Client: What is the target, and where does the binder sit?

Consultant: It is the damage-inducible protein DinB from Spirochaetota, possibly just one domain. The binder, a nanobody, covers a patch of helices and loops near the target's C-terminus. Every structure and binding outcome here is computed, not measured.

Client: The target sequence is: MKDCLIAMAKYNRQANEAMCVILKSADKEKIGKDCGTFYHSALGALGHIAAAEAIWLKRFASFGAYAPLEKSKTLGMEMDAIKARIAVDLSEAASLLDELDVVLLEYVEALSDAELSKTVQYKNTRGDVFEKAYWQTILHALTHGIHHRGEVSAMLDIQGIKNDFSGFTSYTY

The starting nanobody, numbered sequentially rather than by an antibody scheme, is: QVQLQESGGGLVQAGGSLRLSCAVSGITVSDYFMYWYRQAPGKQRELVAIIDDDGEASYADSAKGRFTISRDNTKNTVYLQMDNLKPEDTAVYYCNAKRERGGYWGQGTQVTVSS

Predicted complex (target, then binder):
Amino acid sequence: MKDCLIAMAKYNRQANEAMCVILKSADKEKIGKDCGTFYHSALGALGHIAAAEAIWLKRFASFGAYAPLEKSKTLGMEMDAIKARIAVDLSEAASLLDELDVVLLEYVEALSDAELSKTVQYKNTRGDVFEKAYWQTILHALTHGIHHRGEVSAMLDIQGIKNDFSGFTSYTY
Amino acid sequence: QVQLQESGGGLVQAGGSLRLSCAVSGITVSDYFMYWYRQAPGKQRELVAIIDDDGEASYADSAKGRFTISRDNTKNTVYLQMDNLKPEDTAVYYCNAKRERGGYWGQGTQVTVSS
């Protein structure tokens, strides 16, 4: 279980890295164009990926004491400040996402299989309580990234920007 | 059998230049996204540059303005021209070919930049 989650966290960082390099080289008008999706544009989807990952990492910090989460200056920022940094420009959003991806990878590497089988509780922003297996919460954060990178890829395709960052077997683990 | 063979690494002084080559057999480089990655000791492998199947280049921030990715379709070879080299550029450099359902990796070539 842990080895699979580690591979997925490594993929998460490598895929985000390739995606951001492509976005930074692309026509700014095209990556900001509203394609009719929920987050509107490729840039909108990138911002959501970063914000959602920060939210999940803060939730994980409530599950126990983990050095990678405690030492992160980025996770020490309030969510409003994180969102403000995302909104500055593409370069800041990409830098923040990579900082979060490193923290997520180091955090997953620090987990044990015994911890991952335990039940954890967290609340959403409405105060609803959820009870899930620990590994399910990690997998949710990682599959959320996969889902929205797929949206970015499709929007880039529509805009005529070639991309090939989604292939899991194209990276090293 | 697909092979990616990097060459052109070596020892160079800071401020110098090197040109890396990735000779490819078994696939056609213009059908793939071609990548250069690097890995310094004790660090994670990082992306340096991409050249897409139309020949459009994209660069990581660490490479912009100093490195140039290119290809020669007649030689089925991808290049990385590295100028104004810094000690921080010391790493093993890897060539990688990506297409939708997988990819191929070279064995790497060592670049060492002395101060």

Is Phe33→Trp with Gly102→Ile predicted to improve on this nanobody, the running best?

Consultant: No, it is a step backward. In CDR1, Trp33 keeps phenylalanine's packing on target Lys162, Asn163 and Asp164 and also reaches Ile22. However, Ile102 in CDR3 loses glycine's backbone hydrogen bond to target Ser170, and the binder's Ile50, Asp53 and Asp54 lose packing. Neither substitution can be blamed alone.

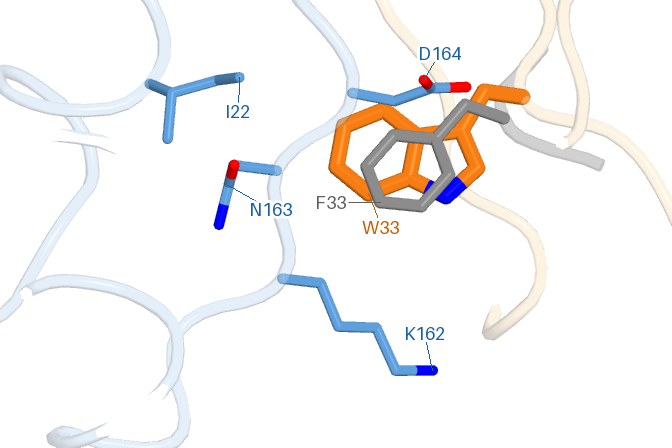
Phe33→Trp beside target Ile22 and Lys162 to Asp164, with the old side chain gray, the new one orange and target residues blue. Each close-up shows one of several predicted models, with close polar atoms joined by dashes; some don't hold up in repeat predictions, and the text doesn't count them.

Client: What's the predicted binding outcome of Phe33→Lys with Asp54→Lys?

Consultant: A large reduction, with no reliable pose. The aromatic ring against the target loop goes, as does the salt bridge from CDR2's Asp54 to target Lys162. Placing positive charges beside that lysine probably causes repulsion.

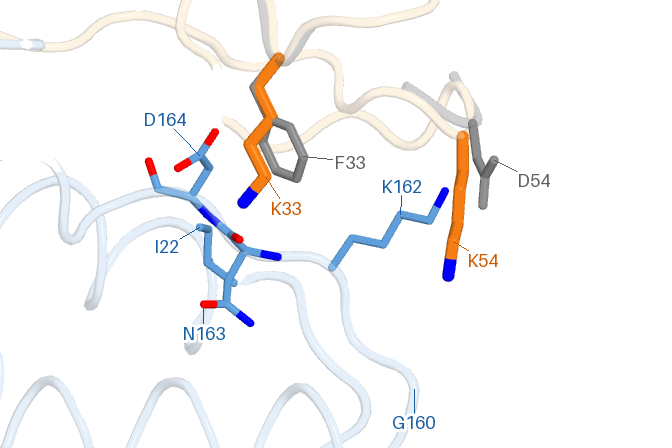
Phe33→Lys and Asp54→Lys laid onto the earlier design's pose, near target Ile22 and Lys162 to Asp164.

Client: Does Asp54→Ala with Gly103→Asp impair predicted binding?

Consultant: Yes, severely, and the variant cannot be placed with confidence. Alanine cannot form the salt bridge to target Lys162. In CDR3, Gly103 only grazes target Thr169 and Ser170, but a charged side chain may fit poorly there.

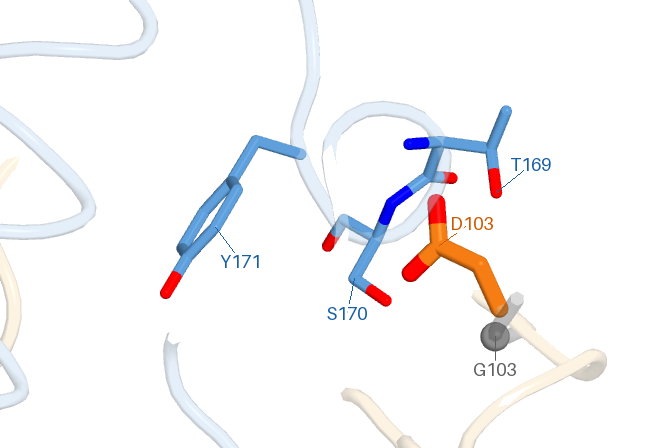
Gly103→Asp near target Thr169, Ser170 and Tyr171.

Client: Is Phe33→Trp with Lys98→Gln a predicted improvement?

Consultant: No, it is worse, and its pose is uncertain. Lys98 in CDR3 lies against target Ser170 and Tyr171 and hydrogen-bonds to the Ser170 backbone. Trp33 has already appeared in a defined pose, so suspicion falls on the shorter, uncharged glutamine.

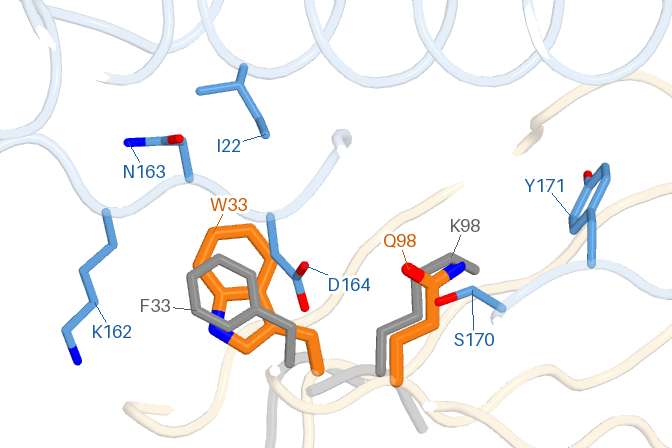
Phe33→Trp and Lys98→Gln with target Ile22, Lys162 to Asp164, Ser170 and Tyr171.

Client: What's the expected outcome of Phe33→Leu, Ser58→Leu and Lys98→Asn?

Consultant: A steep drop, without a dependable pose. The variant gives up the ring on the target's Lys162 loop, the hydroxyl in CDR2 that bonds to target Ser25, and lysine's reach toward target Tyr171. Any of these could matter.

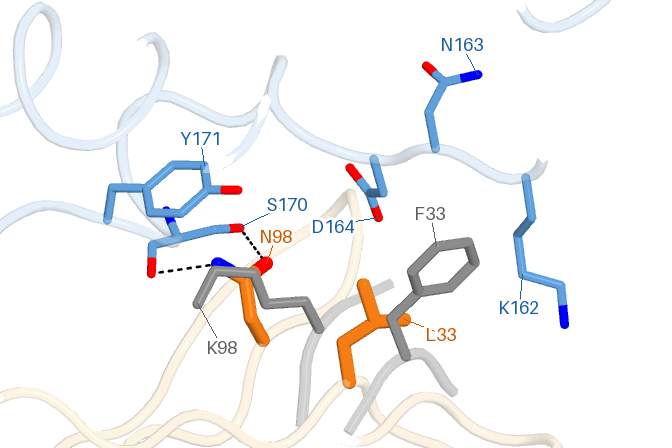
Lys98→Asn and Phe33→Leu with target Lys162 to Asp164, Ser170 and Tyr171.

Client: Does Tyr59→His with Glu100→Lys impair predicted binding?

Consultant: Yes, it does. Position 59 in CDR2 still just brushes target Val21 and Ser25, and position 100 in CDR3 keeps its backbone hydrogen bond to target Asp164. The contacts don't explain the decline.

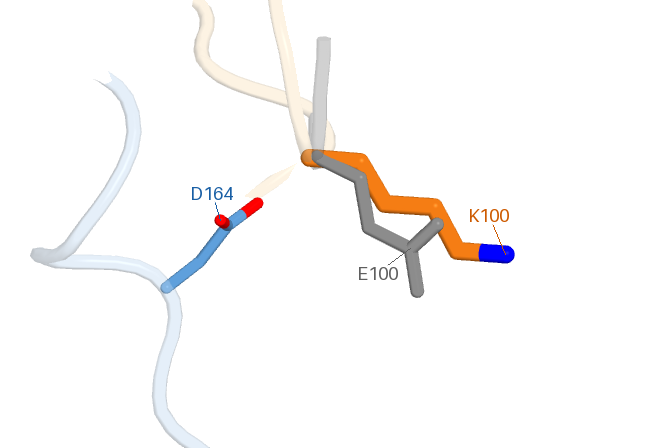
Glu100→Lys beside target Asp164.

Client: Are Ser58→Ile, Asn96→Thr and Lys98→Leu together predicted to beat the running best?

Consultant: No, they fall far behind, and no convincing pose emerges. Asn96 in CDR3 hardly meets target Ser170. The clearer cost is probably that isoleucine and leucine cannot make the side-chain hydrogen bonds to target Ser25 and Ser170.

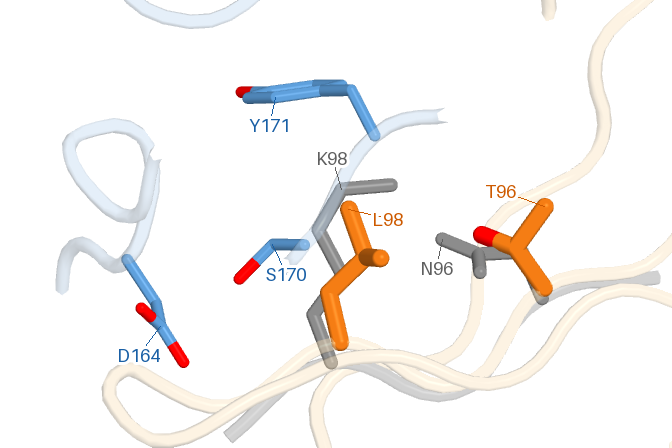
Lys98→Leu and Asn96→Thr near target Asp164, Ser170 and Tyr171.

Client: What's the modelled outcome of Tyr35→Glu with Ile50→Gln?

Consultant: A large reduction, leaving the pose unresolved. Tyr35 in CDR1 hydrogen-bonds to the backbone of target Asp164, where glutamate would bring a like charge. Ile50 in CDR2 covers target Val21 and Ile22, a greasy patch that probably suits polar glutamine less.

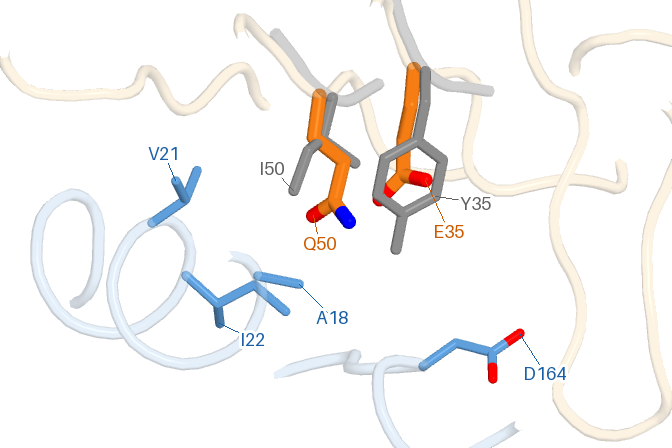
Ile50→Gln and Tyr35→Glu with target Ala18, Val21, Ile22 and Asp164.

Client: Do Phe33→Asn, Asp53→Trp and Gly103→Ser impair predicted binding?

Consultant: Yes, badly, again without a trustworthy pose. Target Lys162 is deprived of both the Phe33 ring and its salt bridge with Asp53 in CDR2, while position 103 gains a side chain near target Ser170. Their shares cannot be separated.

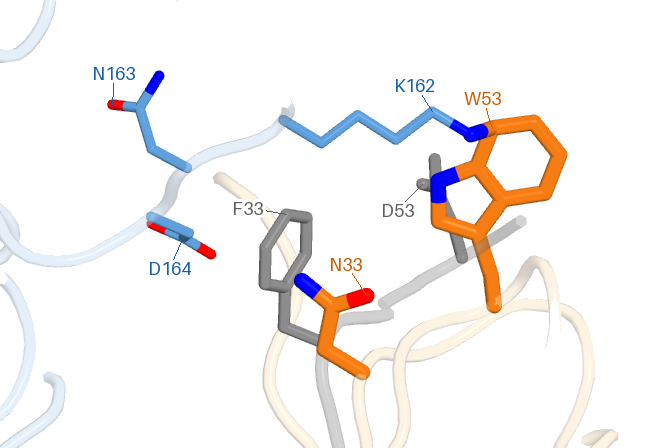
Phe33→Asn and Asp53→Trp beside target Lys162, Asn163 and Asp164.

Client: Is Ser58→Pro with Asn96→Tyr expected to be an improvement?

Consultant: No, it is a long step backward, with no settled placement. Proline removes the hydroxyl that bonds to target Ser25 and may distort the binder's strand. Tyrosine adds bulk where asparagine only skims target Ser170.

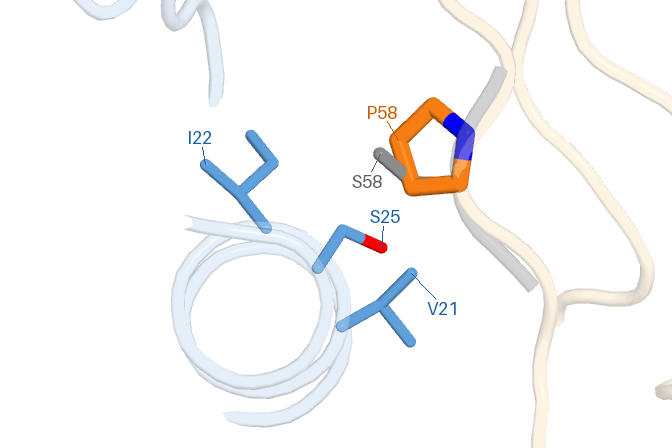
Ser58→Pro near target Val21, Ile22 and Ser25.

Client: What's the predicted outcome of Tyr35→Phe with Tyr59→Met?

Consultant: A reduction. Lacking the hydroxyl, Phe35 loses the hydrogen bond to target Asp164 and only lightly touches that residue and Ala18. Met59 stays as marginal as tyrosine against target Val21 and Ser25, so the missing hydroxyl at 35 is the likelier cause.

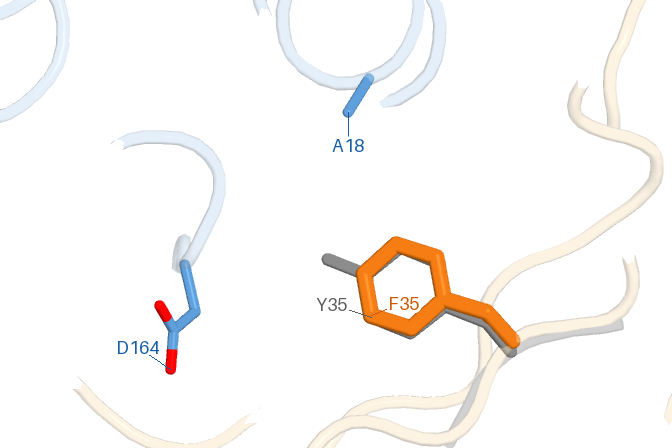
Tyr35→Phe beside target Ala18 and Asp164.

Client: Do Phe33→Trp, Ser58→Arg and Arg101→Asp impair predicted binding?

Consultant: No, they improve it, and this variant becomes the running best. Trp33 again extends to target Ile22. Arg58 keeps the hydrogen bond to target Ser25 while its long chain rests on Ile22 and Ser25. In CDR3, Asp101 bonds through its backbone to target Thr169, which arginine scarcely touched. Framework Tyr37 and Gln44 also gain contacts. Since Trp33 appeared in losing variants, its companions seem to matter.

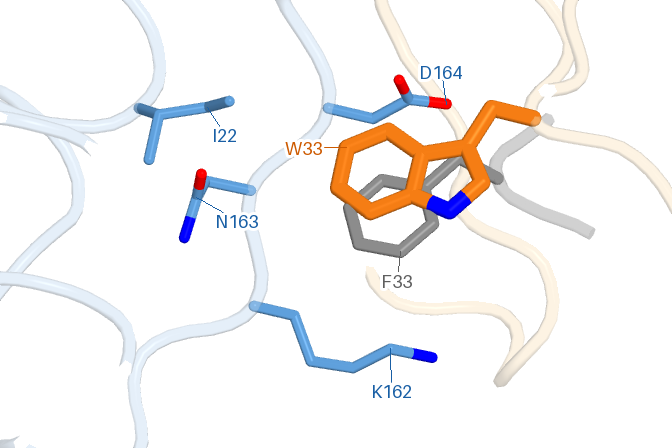
Phe33→Trp with target Ile22, Lys162, Asn163 and Asp164.

Client: Is Asp53→Tyr with Gly102→Tyr predicted to improve on that new running best?

Consultant: No, it is roughly equal, and it is not kept. Tyr53 loses the salt bridge to target Lys162, and Tyr102 the backbone bond to target Ser170. The binder's Asp52 and Glu56 now pair with Lys162, however, which suggests neighboring acids can compensate.

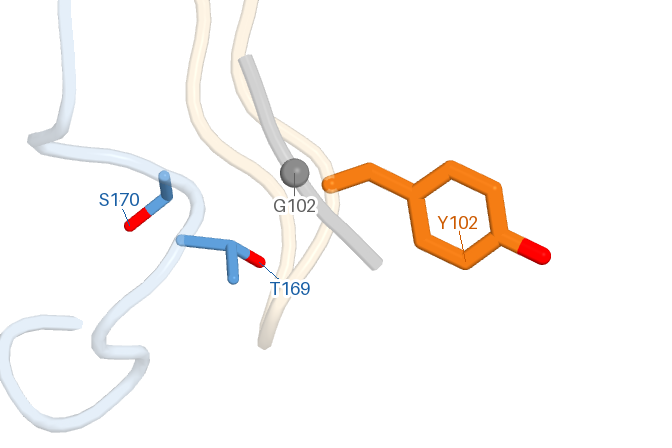
Gly102→Tyr near target Thr169 and Ser170.

Client: What's the computed outcome of Asp52→Trp, Lys98→Asn and Gly103→Leu?

Consultant: A large reduction, and no credible pose. Asp52 in CDR2 makes only glancing contact with target Lys162, as Gly103 does with Thr169 and Ser170, so bulky replacements may crowd both spots. Asparagine is also probably too short to reproduce Lys98's packing on target Tyr171.

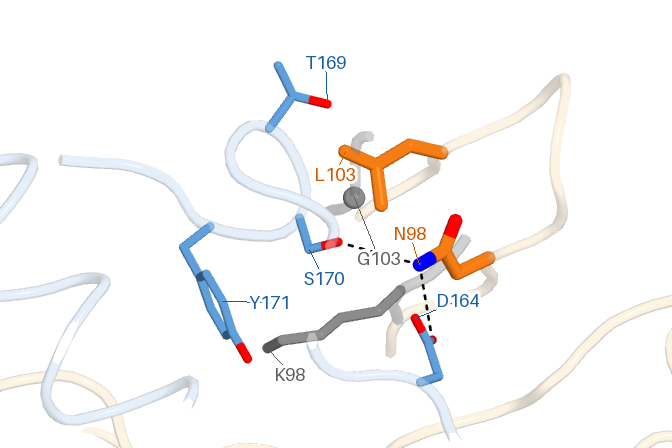
Lys98→Asn and Gly103→Leu with target Asp164 and Thr169 to Tyr171.

Client: Does Trp33→Phe with Arg58→Phe impair predicted binding?

Consultant: Yes, greatly. Phe33 no longer reaches target Ile22. Phe58 still lies on target Ile22 and Ser25 but cannot make arginine's hydrogen bond, and the framework gains at Tyr37 and Gln44 disappear. Packing alone seems insufficient at 58, though the smaller ring at 33 may share the blame.

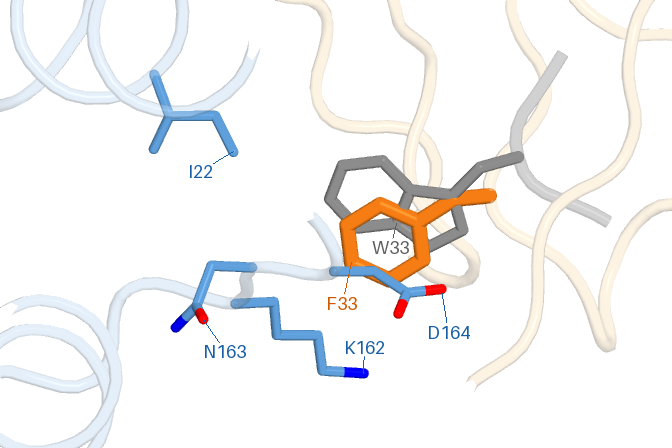
Trp33→Phe beside target Ile22 and Lys162 to Asp164.

Client: Is Asp53→Glu with Gly103→Tyr a predicted improvement?

Consultant: No, it is far worse. Glu53 keeps the charge yet loses the salt bridge to target Lys162. Tyr103 presses on target Thr169 and Ser170, but binder Tyr37 loses its contact with target Gln14, and binder Gln44 its hold on target Val102. The added bulk may shift the whole nanobody.

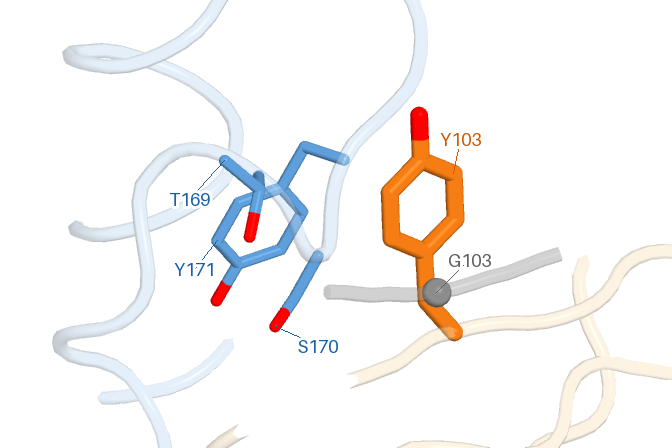
Gly103→Tyr with target Thr169, Ser170 and Tyr171.

Client: What's the predicted binding outcome of Glu100→Gly with Gly102→Ile?

Consultant: An improvement, so both substitutions join the running best. Glu100 has only faint contact with target Ser166, Gly167 and Ser170 by this stage, whereas Gly100 makes backbone hydrogen bonds to target Asp164 and Ser170. Ile102 again gives up its bond to Ser170, but binder Asp101 gains one. Glycine's flexibility may let CDR3 settle differently, which could explain why Ile102 is tolerated here.

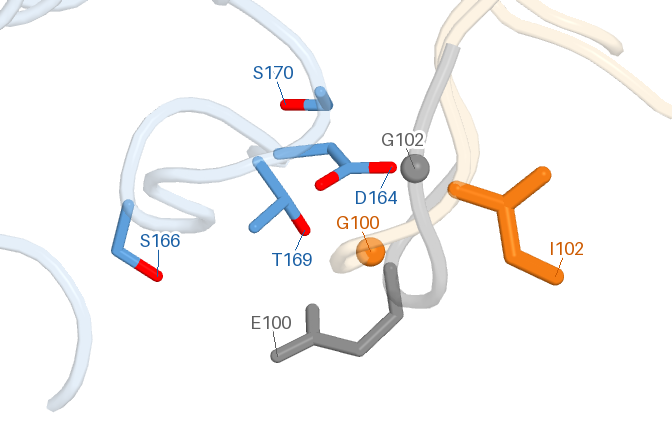
Glu100→Gly and Gly102→Ile with target Asp164, Ser166, Thr169 and Ser170.

Client: Does Glu56→Lys with Asn96→Pro impair predicted binding?

Consultant: No, it improves binding, and both are kept. Glu56 in CDR2 has no lasting target contact, while Lys56 hydrogen-bonds to the backbone of target Ser25. Pro96 leaves the faint contact with target Ser170, so any benefit is presumably indirect. Framework Arg45 gains hydrogen bonds to target Gln14 and Thr172, although Gly100 loses its bond to Ser170.

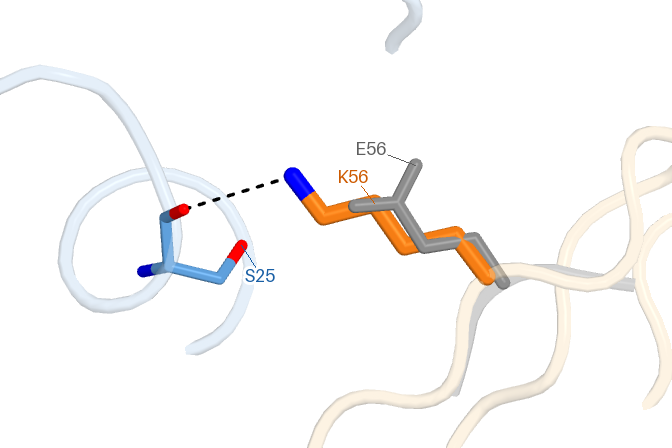
Glu56→Lys beside target Ser25.

Client: Which design is best overall?

Consultant: That last variant, predicted to bind far better than the start, with a confidently modelled interface. It carries Phe33→Trp, Glu56→Lys, Ser58→Arg, Asn96→Pro, Glu100→Gly, Arg101→Asp and Gly102→Ile.

Its sequence is: QVQLQESGGGLVQAGGSLRLSCAVSGITVSDYWMYWYRQAPGKQRELVAIIDDDGKARYADSAKGRFTISRDNTKNTVYLQMDNLKPEDTAVYYCPAKRGDIGYWGQGTQVTVSS

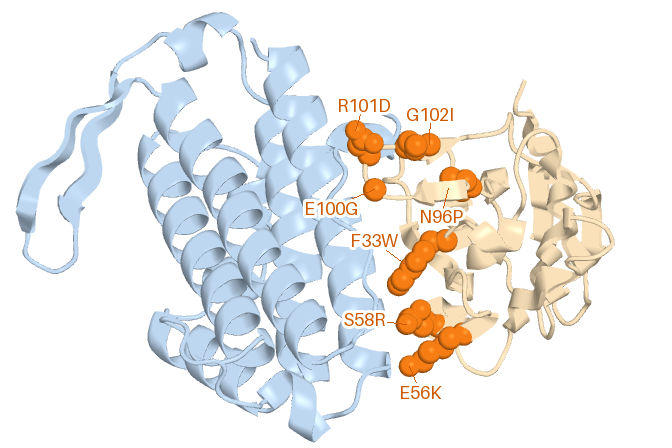
The whole final complex, with the target pale blue, the binder pale orange and side chains that differ from the start as orange spheres.

Client: So what does this target want from a binder?

Consultant: At the target's Lys162 loop, the predictions favor a large aromatic at binder position 33, tyrosine's hydroxyl at 35 and aspartates at 53 and 54. Along the target helix bearing Val21, Ile22 and Ser25, they favor hydrophobic Leu47 and Ile50, plus long hydrogen-bond donors at 56 and 58. At the target's tail, Thr169 to Thr172, they favor Lys98 and Trp105 for packing, with CDR3 backbone bonds from Gly100 to nearby Asp164 and from Asp101 to the tail itself. The framework contributes too, through polar Gln44 and Arg45 near target Arg13, and Asp61 paired with target Lys24.

The predictions argue against replacing Lys98 or Gly103, removing the Tyr35 hydroxyl or the acid at 54, and putting a nonpolar residue at 58 or a non-aromatic one at 33. Every substitution comes with others, so these are patterns across variants rather than isolated effects.